Q: The target is a DUF262 domain-containing protein from a Spirochaetota bacterium.

Target sequence: MSQNKQLNRIKWKYVQKVNIPTNVKNFLWDEDTVAPLEKLILRVLQYGNFDQIKYIYSTYPEETTDIINRYSDIRRGVKFWIVYWNKLHGHKYH

Starting nanobody, numbered sequentially along the chain: DVQLVESGGGVVQPGGSLRLSCVASGYTAGIRVTGWYRQAPGKEREKVAHIEELNNTLYADSAKGRFTISRDESKNTVYLQMNSLRPEDTAAYYCRAIDNYRLESYWGQGTLVTVSS

The two are predicted to dock like this:
């Protein structure tokens, strides 16, 4: 029987610890040098400026896209940029 | 223009190994190969392995423990070492690169991997 334990287990789908890039380290005030990937992305989407959000999207495009689709509290402007960038990346150029 | 050239595909038996290579050439300033994707017949393209500038790596669940992505900076080449291959790994494998401005992705033409007895 599937339970709605997603509320507890869903802190991180992307649980792998990754080295925190220096340019966003201040958003991970509760970590030392590594963080779960999903936490890193969420913090950048929540607190980052445009360039930091572009950086995290460019580095982890599929994971960022999956995250904006799973979290309802992502700022609407940020969701717009990610959706827009996904359409641009879908264009064939070579 | 940027060109990505995959190589190393072929036909192998289950349990075999292949090493894929992706070389970026042409105008490559600000372009970084970031990963490997695959597409089996009738399926959507899926990420298999990812590598970024801090050498953080990610793997699809189906690839963990069997595939290793690595980068040789001196050769501008990204590798995918595939071990313990299974019939379900049969697909066209593509490498992907992203530019510094994060507005475009580049794909190679693909290299075919067939795992069958």
């Amino acid at each position: 029987m599937s339970q709605n334990k997603q509320l507890n287990r869903i802190k991180w789908k992307y649980v792998q610890k990754v080295n925190i890039p220096t340019n966003v380290k201040n958003f991970l005030w509760d970590e030392d040098t590594v963080a779960p990937l999903e936490k890193l992305i969420l913090r950048v989407l929540q607190y980052g400026n445009f360039d930091q959000i572009k950086y995290i999207y460019s580095t982890y495009p599929e994971e960022t896209t999956d995250i904006i689709n799973r979290y309802s509290d992502i700022r609407r402007g940020v969701k717009f940029w990610i959706v827009y960038w996904n359409k641009l990346h879908g264009h064939k150029y070579h | 223009d940027v060109q990505l050239v995959e190589s190393g595909g072929g036909v192998v038996q289950p349990g075999g190994s292949l090493r894929l290579s992706c070389v970026a050439s042409g105008y490559t300033a600000g372009i970084r190969v970031t990963g490997w994707y695959r597409q089996a017949p009738g399926k959507e393209r899926e990420k298999v392995a990812h590598i970024e500038e801090l050498n953080n790596t990610l793997y699809a669940d189906s690839a963990k423990g069997r595939f290793t992505i690595s980068r040789d900076e001196s050769k501008n080449t990204v590798y995918l070492q595939m071990n313990s291959l299974r019939p379900e790994d049969t697909a066209a494998y593509y490498c992907r690169a992203i530019d510094n401005y994060r507005l475009e992705s580049y794909w190679g033409q693909g290299t075919l991997v067939t795992v069958s007895s």

A: All structures and effects on binding here are a model's informed guesses, not measurements.

Q: What happens with the nanobody swaps p.Leu58Tyr, p.Arg96Pro and p.Ile98Met together?

A: They are predicted to weaken binding, so the starting design remains the parent sequence. Originally, Leu58 in CDR2 nestles among the target's Gln16, Leu37, Tyr60 and Glu63. In CDR3, Arg96 forms a salt bridge with target Glu62, and Ile98 rests on target Pro61. The variant cannot be placed reliably. Proline removes the charge and restricts the backbone, but any of the swaps could be responsible.

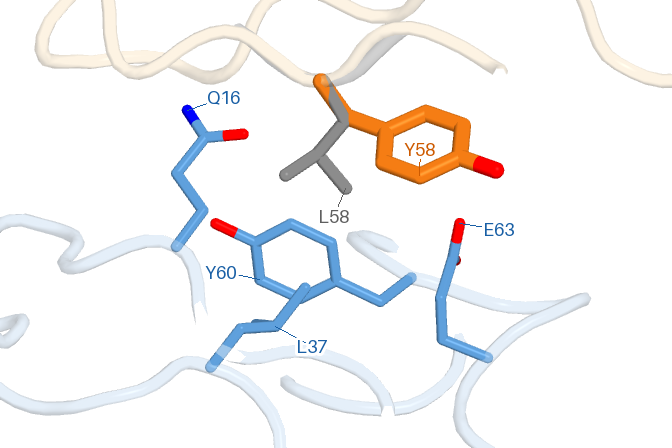
p.Leu58Tyr overlaid on the parent pose near target Gln16, Leu37, Tyr60 and Glu63, with the old side chain gray, the new one orange and target residues blue. In every panel, a dashed line is a polar contact in that particular model; the text follows the consensus of the predictions, so the two can differ.

Q: What about p.Leu54Val, p.Leu58Asp and p.Arg102Trp?

A: This design underperforms in silico and is dropped. In the parent sequence, Leu54 of CDR2 lies against the target's Asn19 and Pro21, while the backbone of Arg102 in CDR3 hydrogen-bonds to target His89. The new pose is too uncertain to read. Asp58 would bring a negative charge into a partly oily site beside target Glu63, a plausible but unisolated cause.

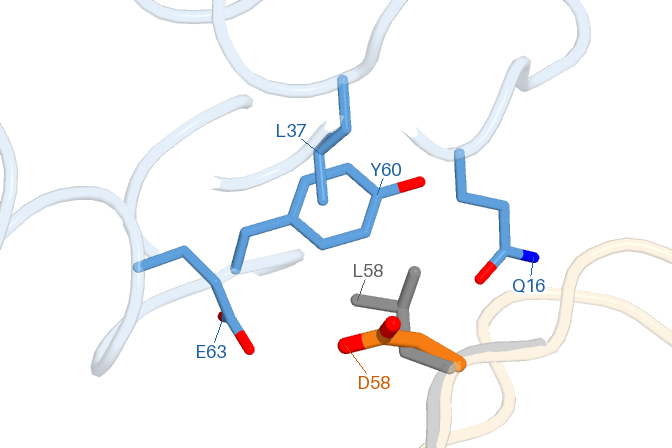
p.Leu58Asp overlaid on the parent pose near target Gln16, Leu37, Tyr60 and Glu63.

Q: And p.Leu103Asn alone, in CDR3?

A: It is predicted to be harmful and is not kept. Leu103 leans on Trp85 in a target helix, whereas with asparagine no dependable pose emerges. A polar amide is probably a poor substitute for hydrocarbon against that ring.

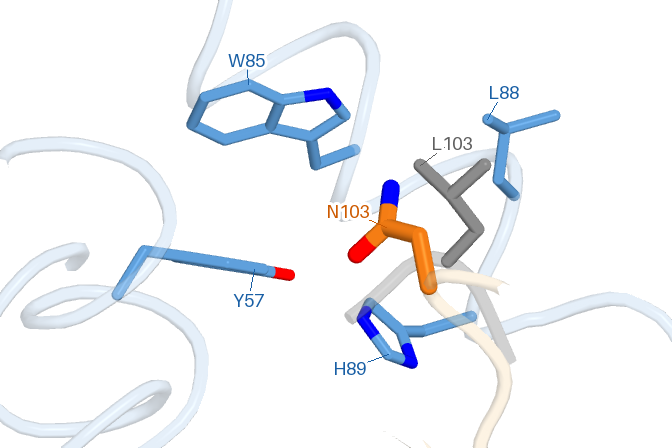
p.Leu103Asn overlaid on the parent pose near target Tyr57, Trp85, Leu88 and His89.

Q: How does p.Ser105Phe, also in CDR3, fare?

A: It is predicted to strengthen binding greatly, and this design becomes the parent sequence. Ser105 offers a hydrogen bond to the target's His89. Phenylalanine instead spreads across target Tyr57, Ser58, Pro61 and His89, and burying this ring-rich helical surface is likely worth more than the lost bond. Nearby, binder Asn100 gains contacts with target Tyr55 and Thr59, although binder Ile98 leaves target Pro61.

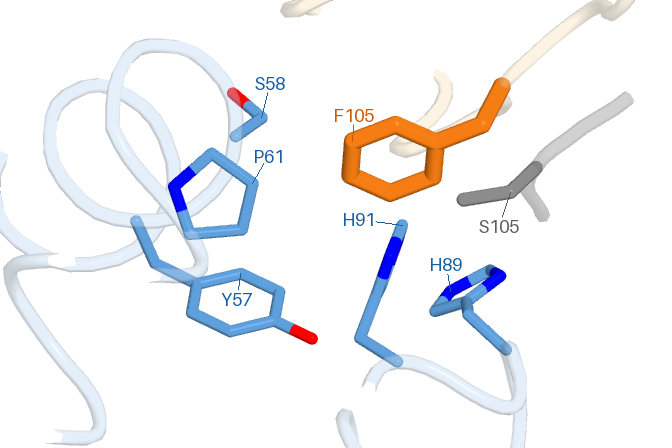
p.Ser105Phe beside target Tyr57, Ser58, Pro61, His89 and His91.

Q: What does p.Leu103Trp do?

A: It underperforms in silico, so leucine stays. In this parent sequence, Leu103 sits among the target's Lys54, Tyr57, Ser58, Trp85 and His89. Tryptophan reaches the same residues, but binder Asn100 loses its hold on target Tyr55 and Thr59, and binder Arg96 leaves target Pro61. The bulkier ring may displace the rest of the loop.

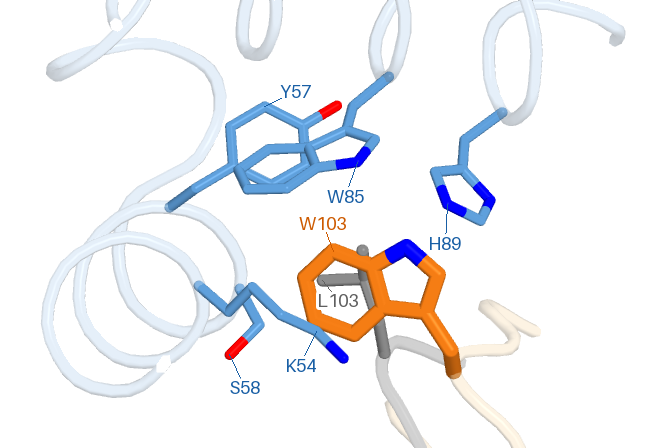
p.Leu103Trp among target Lys54, Tyr57, Ser58, Trp85 and His89.

Q: What about p.Asn100Thr in CDR3?

A: The swap is predicted to be harmless, with no clear gain, and the parent sequence stands. Asn100 touches the target's Tyr55 and hydrogen-bonds to its Ser58 and Thr59, while threonine simply rests on Ser58. New hydrogen bonds from binder His50 to the target's Thr59 backbone and from binder Asn56 to target Tyr60 may compensate.

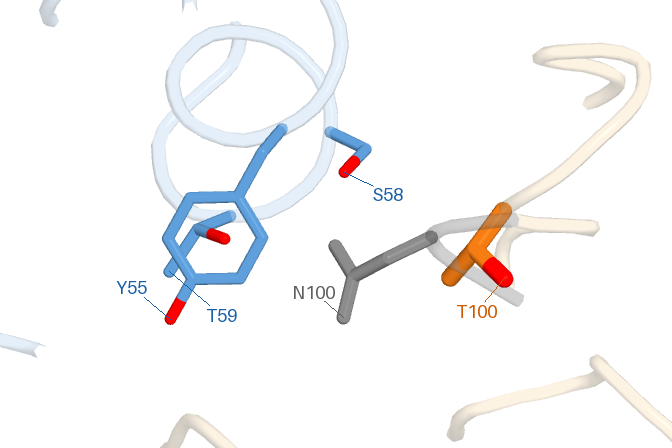
p.Asn100Thr near target Tyr55, Ser58 and Thr59.

Q: Suppose p.Asn100Thr comes with p.Glu52Ala and p.Leu54Gly in CDR2?

A: That combination outperforms in silico, and all three swaps enter the parent sequence. Glu52 had a hydrogen bond to the backbone of target Asn19, and Leu54 lay against that residue. Now Ala52 only grazes target Thr59, Gly54 grazes Asn19, and Thr100 again rests on target Ser58. Binder Val33, Leu58 and Ile98 gain contact with target Thr59, Glu63 and Pro61, respectively. Since Thr100 alone changes little, the trimmed CDR2 may let the nanobody settle better, though no single swap can take the credit.

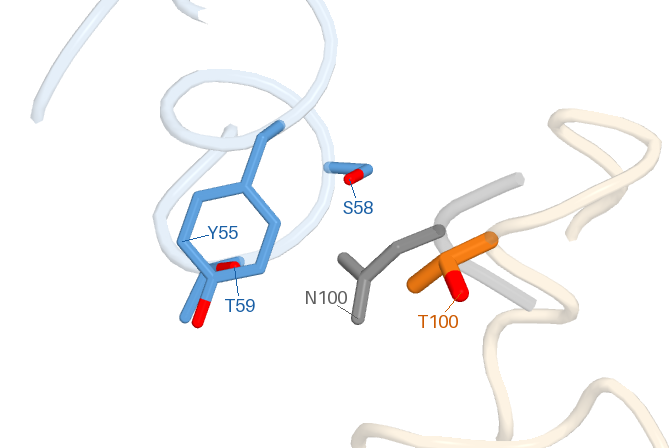
p.Asn100Thr in this combination, near target Tyr55, Ser58 and Thr59.

Q: How do p.Tyr59Gly, p.Arg96Trp and p.Ile98Glu fare?

A: They are predicted to be very harmful and are discarded. Binder Tyr59 in CDR2 only brushes the target's Gln16, but Arg96 pairs with target Glu62, and Ile98 covers target Ser58 and Pro61. The variant has no trustworthy placement. Removing a positive charge and adding a negative one near an acidic patch could explain this, as could a loosened backbone at Gly59.

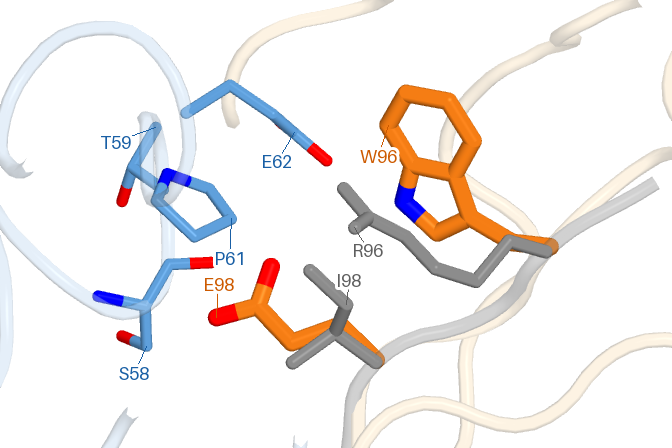
p.Ile98Glu and p.Arg96Trp overlaid on the parent pose near target Ser58, Thr59, Pro61 and Glu62.

Q: What if p.Ala52Glu, p.Thr100Asn and p.Phe105Ser restore those starting residues?

A: The design underperforms badly in silico, leaving the parent sequence unchanged. The pose shifts, and Glu52 reaches the target's Val18 and Asn19 backbone. Asn100 and Ser105 make no lasting contact, whereas Thr100 met target Ser58 and Phe105 covered target Pro61 and His89. Losing the phenyl ring is a likely contributor, given its earlier effect alone.

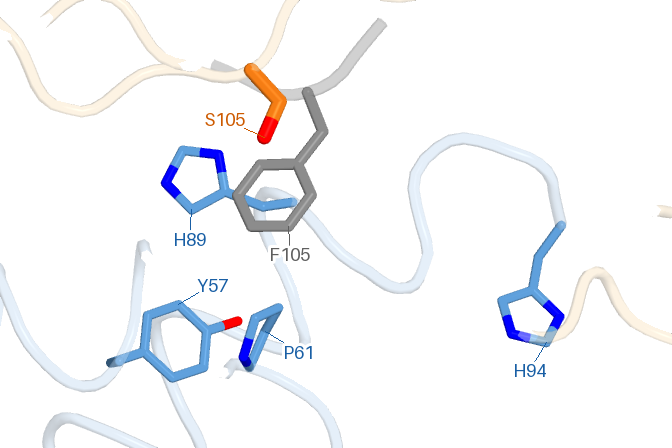
p.Phe105Ser near target Tyr57, Pro61, His89 and His94.

Q: And p.Thr57Ser, p.Leu58Asp and p.Ile98Phe?

A: These are predicted to weaken binding sharply, and none is kept. In the parent sequence, the backbone of Thr57 in CDR2 hydrogen-bonds to the target's Gln16, Leu58 fills the site by target Leu37 and Tyr60, and Ile98 lies on target Ser58 and Pro61. The variant's contacts are too uncertain to describe. Asp58 is again suspect for its charge, but again it has company.

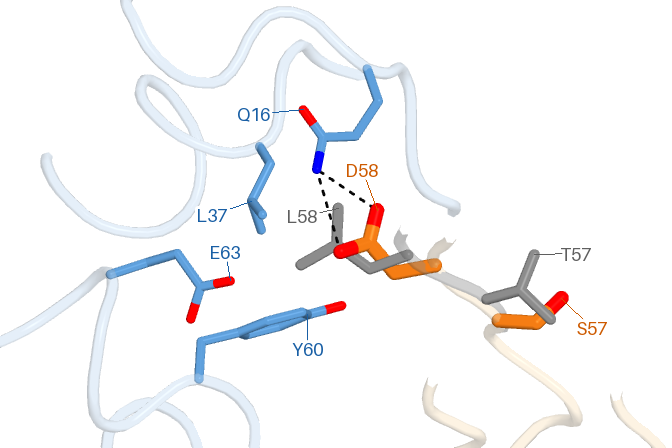
p.Leu58Asp and p.Thr57Ser near target Gln16, Leu37, Tyr60 and Glu63.

Q: What comes of p.Leu103Met?

A: It performs about evenly with the parent sequence in silico, so leucine remains. Methionine keeps the contacts with target Lys54, Tyr57, Trp85 and His89, including the backbone hydrogen bond to His89, and gives up Ser58. A flexible, nonpolar chain of similar size seems to fit comparably.

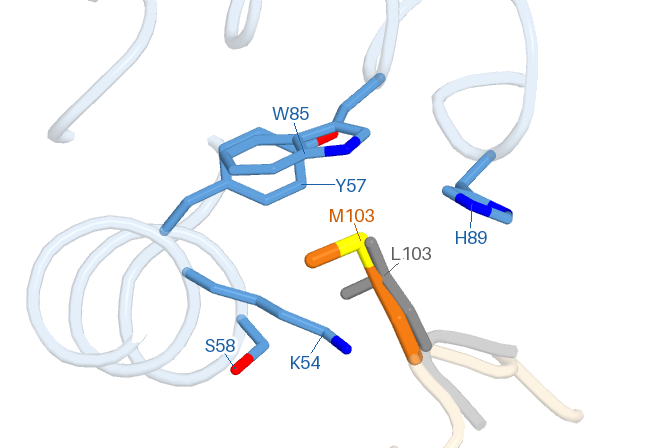
p.Leu103Met among target Lys54, Tyr57, Ser58, Trp85 and His89.

Q: How about p.Thr57Asp, p.Tyr59Phe and p.Phe105Ile?

A: Together they are predicted to be strongly harmful and are set aside. Asp57 loses the backbone hydrogen bond that Thr57 made to the target's Gln16, and neighboring binder Leu58 slips off target Leu37. Phe59 skims Gln16 as tyrosine did, and Ile105 still meets target Pro61 and His89. The contacts point toward a disturbed CDR2, without clearing isoleucine.

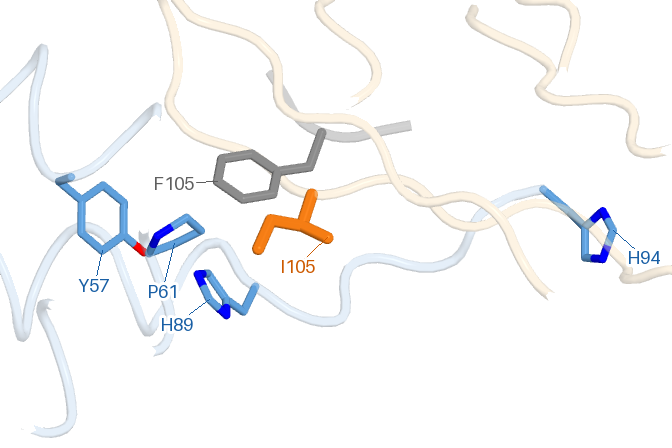
p.Phe105Ile near target Tyr57, Pro61, His89 and His94.

Q: What happens with p.Asn56Ile, p.Ile98Tyr and p.Phe105Tyr?

A: This design falls far below the parent sequence in silico and is not adopted. Asn56 in CDR2 lies along the target's strand at Val18 and Asn19, hydrogen-bonding to the Asn19 backbone. Isoleucine's side chain cannot make that bond and merely brushes target Tyr55 and Tyr60. Tyr98 keeps target Ser58 but loses Pro61, while Tyr105 retains target Pro61 and His89. Binder Leu103 also loses target Tyr57 and Ser58, so both loops may contribute.

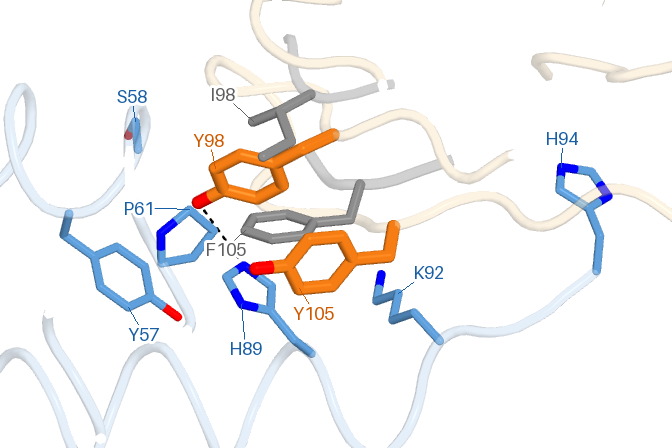
p.Phe105Tyr and p.Ile98Tyr near target Tyr57, Ser58, Pro61, His89, Lys92 and His94.

Q: And p.Leu103Tyr by itself?

A: It is predicted to weaken binding substantially, and leucine is retained. Tyrosine adds a hydrogen bond to the target's Lys54 and keeps the backbone bond to target His89, but loses leucine's snug contact with target Tyr57, Ser58, Trp85 and His89. Alongside the asparagine, tryptophan and methionine results, this suggests a site suited to medium-sized, nonpolar side chains.

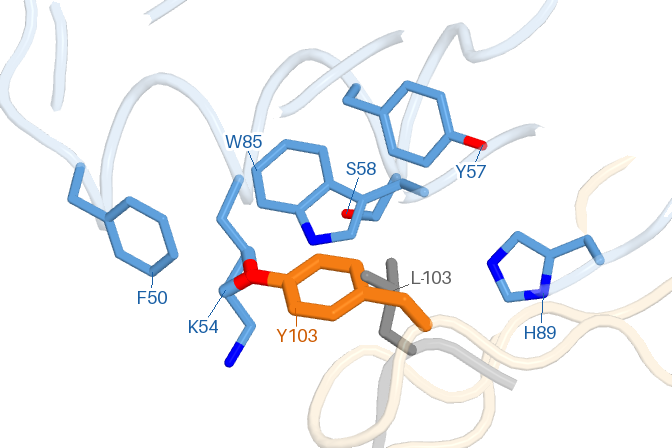
p.Leu103Tyr near target Phe50, Lys54, Tyr57, Ser58, Trp85 and His89.

Q: What does p.Tyr101His do in CDR3?

A: The swap is predicted to be harmful and is left out. Tyr101 hardly meets the target's Lys54, whereas His101 hydrogen-bonds to it through the binder backbone. Elsewhere, binder Val33, Leu58 and Ile98 lose target Thr59, Glu63 and Pro61, respectively. Those losses may matter more, but the local contacts do not explain them.

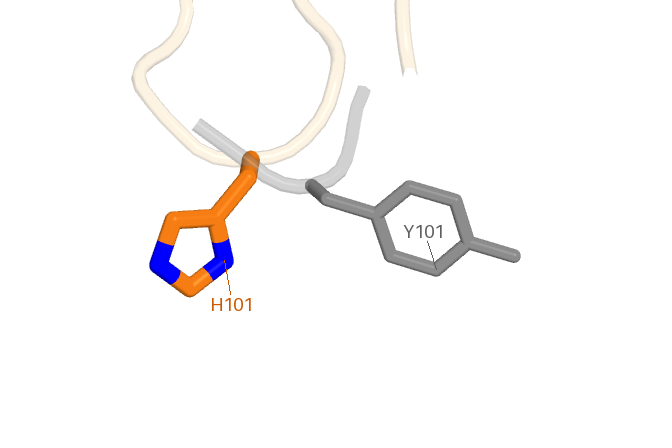
p.Tyr101His, with no target residue near enough to be drawn.

Q: What about p.Thr34Met, p.Gly54Leu and p.Tyr101Ser?

A: The set is predicted to be helpful and gives the new parent sequence. Where glycine only grazed the target's Asn19, the restored Leu54 lies against it and adds a backbone hydrogen bond. Binder Asn56 also gains a bond to Asn19. Ser101 makes a backbone bond to target Lys54, though His101 did so without benefit. Position 34, in CDR1, has no persistent target contact before or after. A firmer hold on Asn19 is a plausible explanation, but the swaps cannot be separated.

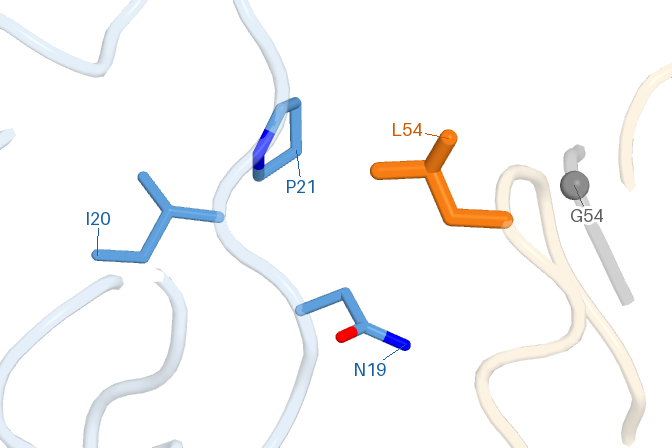
p.Gly54Leu beside target Asn19, Ile20 and Pro21.

Q: How do p.Ala52Leu, p.Thr100Val and p.Ser101Tyr fare?

A: They underperform by a wide margin in silico, so the parent sequence holds. Leu52 presses on the target's Thr59 and Tyr60, which alanine only skimmed. Val100 rests on target Ser58 as threonine did, and Tyr101 loses the backbone bond to target Lys54. Crowding at position 52 or removal of the Thr100 hydroxyl might matter, but the contacts do not account for so large a drop.

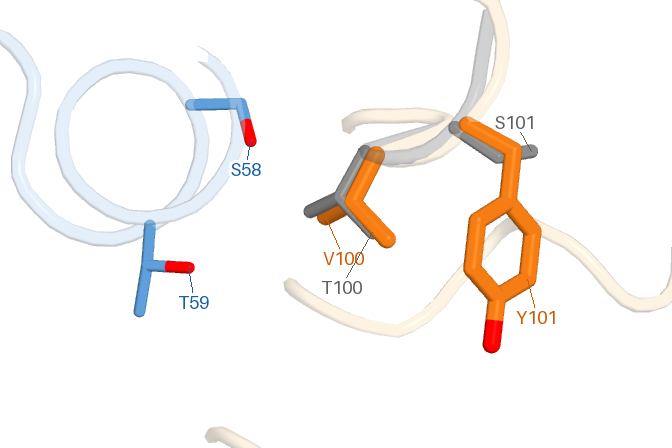
p.Thr100Val and p.Ser101Tyr near target Ser58 and Thr59.

Q: And p.Phe105Met?

A: It is predicted to be harmless but no improvement, so phenylalanine stays. Both side chains cover the target's Tyr57, Pro61 and His89, although binder Leu103 loses its packing against His89. Nonpolar bulk appears to matter more here than an aromatic ring.

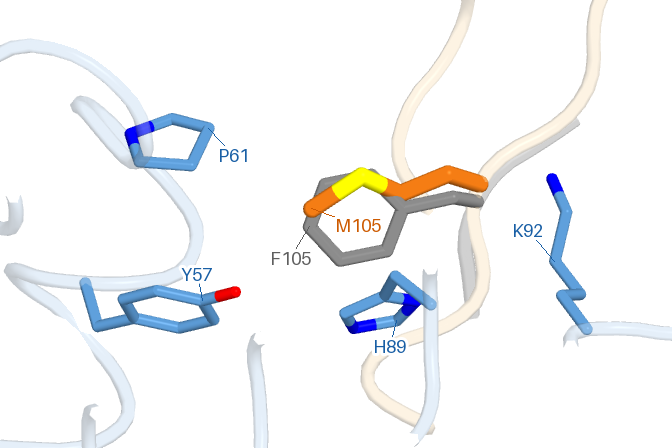
p.Phe105Met near target Tyr57, Pro61, His89 and Lys92.

Q: Which design comes out best overall?

A: The current parent sequence, which far outperforms the start in silico and has a confidently modelled interface. It carries p.Thr34Met, p.Glu52Ala, p.Asn100Thr, p.Tyr101Ser and p.Ser105Phe, with Leu54 back as it began.

Its sequence: DVQLVESGGGVVQPGGSLRLSCVASGYTAGIRVMGWYRQAPGKEREKVAHIAELNNTLYADSAKGRFTISRDESKNTVYLQMNSLRPEDTAAYYCRAIDTSRLEFYWGQGTLVTVSS

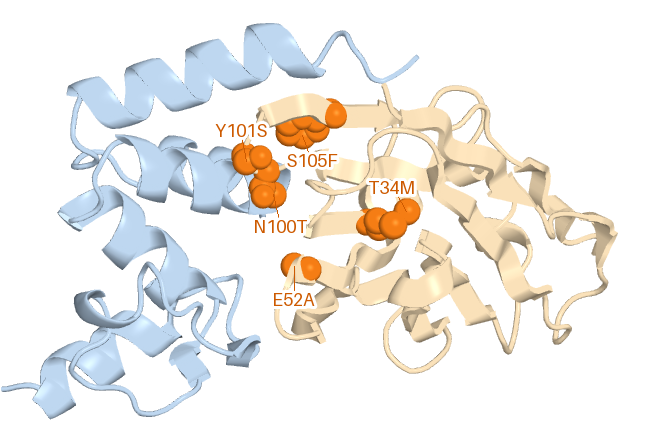
The whole final complex, with the target pale blue, the binder pale orange and side chains that differ from the start as orange spheres.

Q: What does this target want from a binder?

A: The predictions favor nonpolar CDR3 side chains against the target's helices, and this has the clearest single-swap support. Binder position 105 suits phenylalanine or methionine over target Tyr57, Pro61 and His89. Position 103 suits leucine or methionine beside target Trp85, while asparagine, tryptophan and tyrosine are disfavored.

The other preferences rest on modelled contacts and combined swaps, so they are less certain. The target's acidic Glu62 is met by binder Arg96 and framework Tyr37 and Lys47, with Lys47 also reaching target Glu63. Binder Ile98 covers target Pro61, and binder Leu58 supplies a nonpolar chain by target Leu37 and Tyr60. Binder Leu54, Asn56 and Thr57 hold the target's Asn19 and Gln16 through hydrogen bonds, largely involving backbone. The best design also has small residues at binder positions 52, 100 and 101.

The predictions argue against acids at binder positions 57, 58 and 98, against removing Arg96, and against trading well-fitted nonpolar contact for an extra hydrogen bond.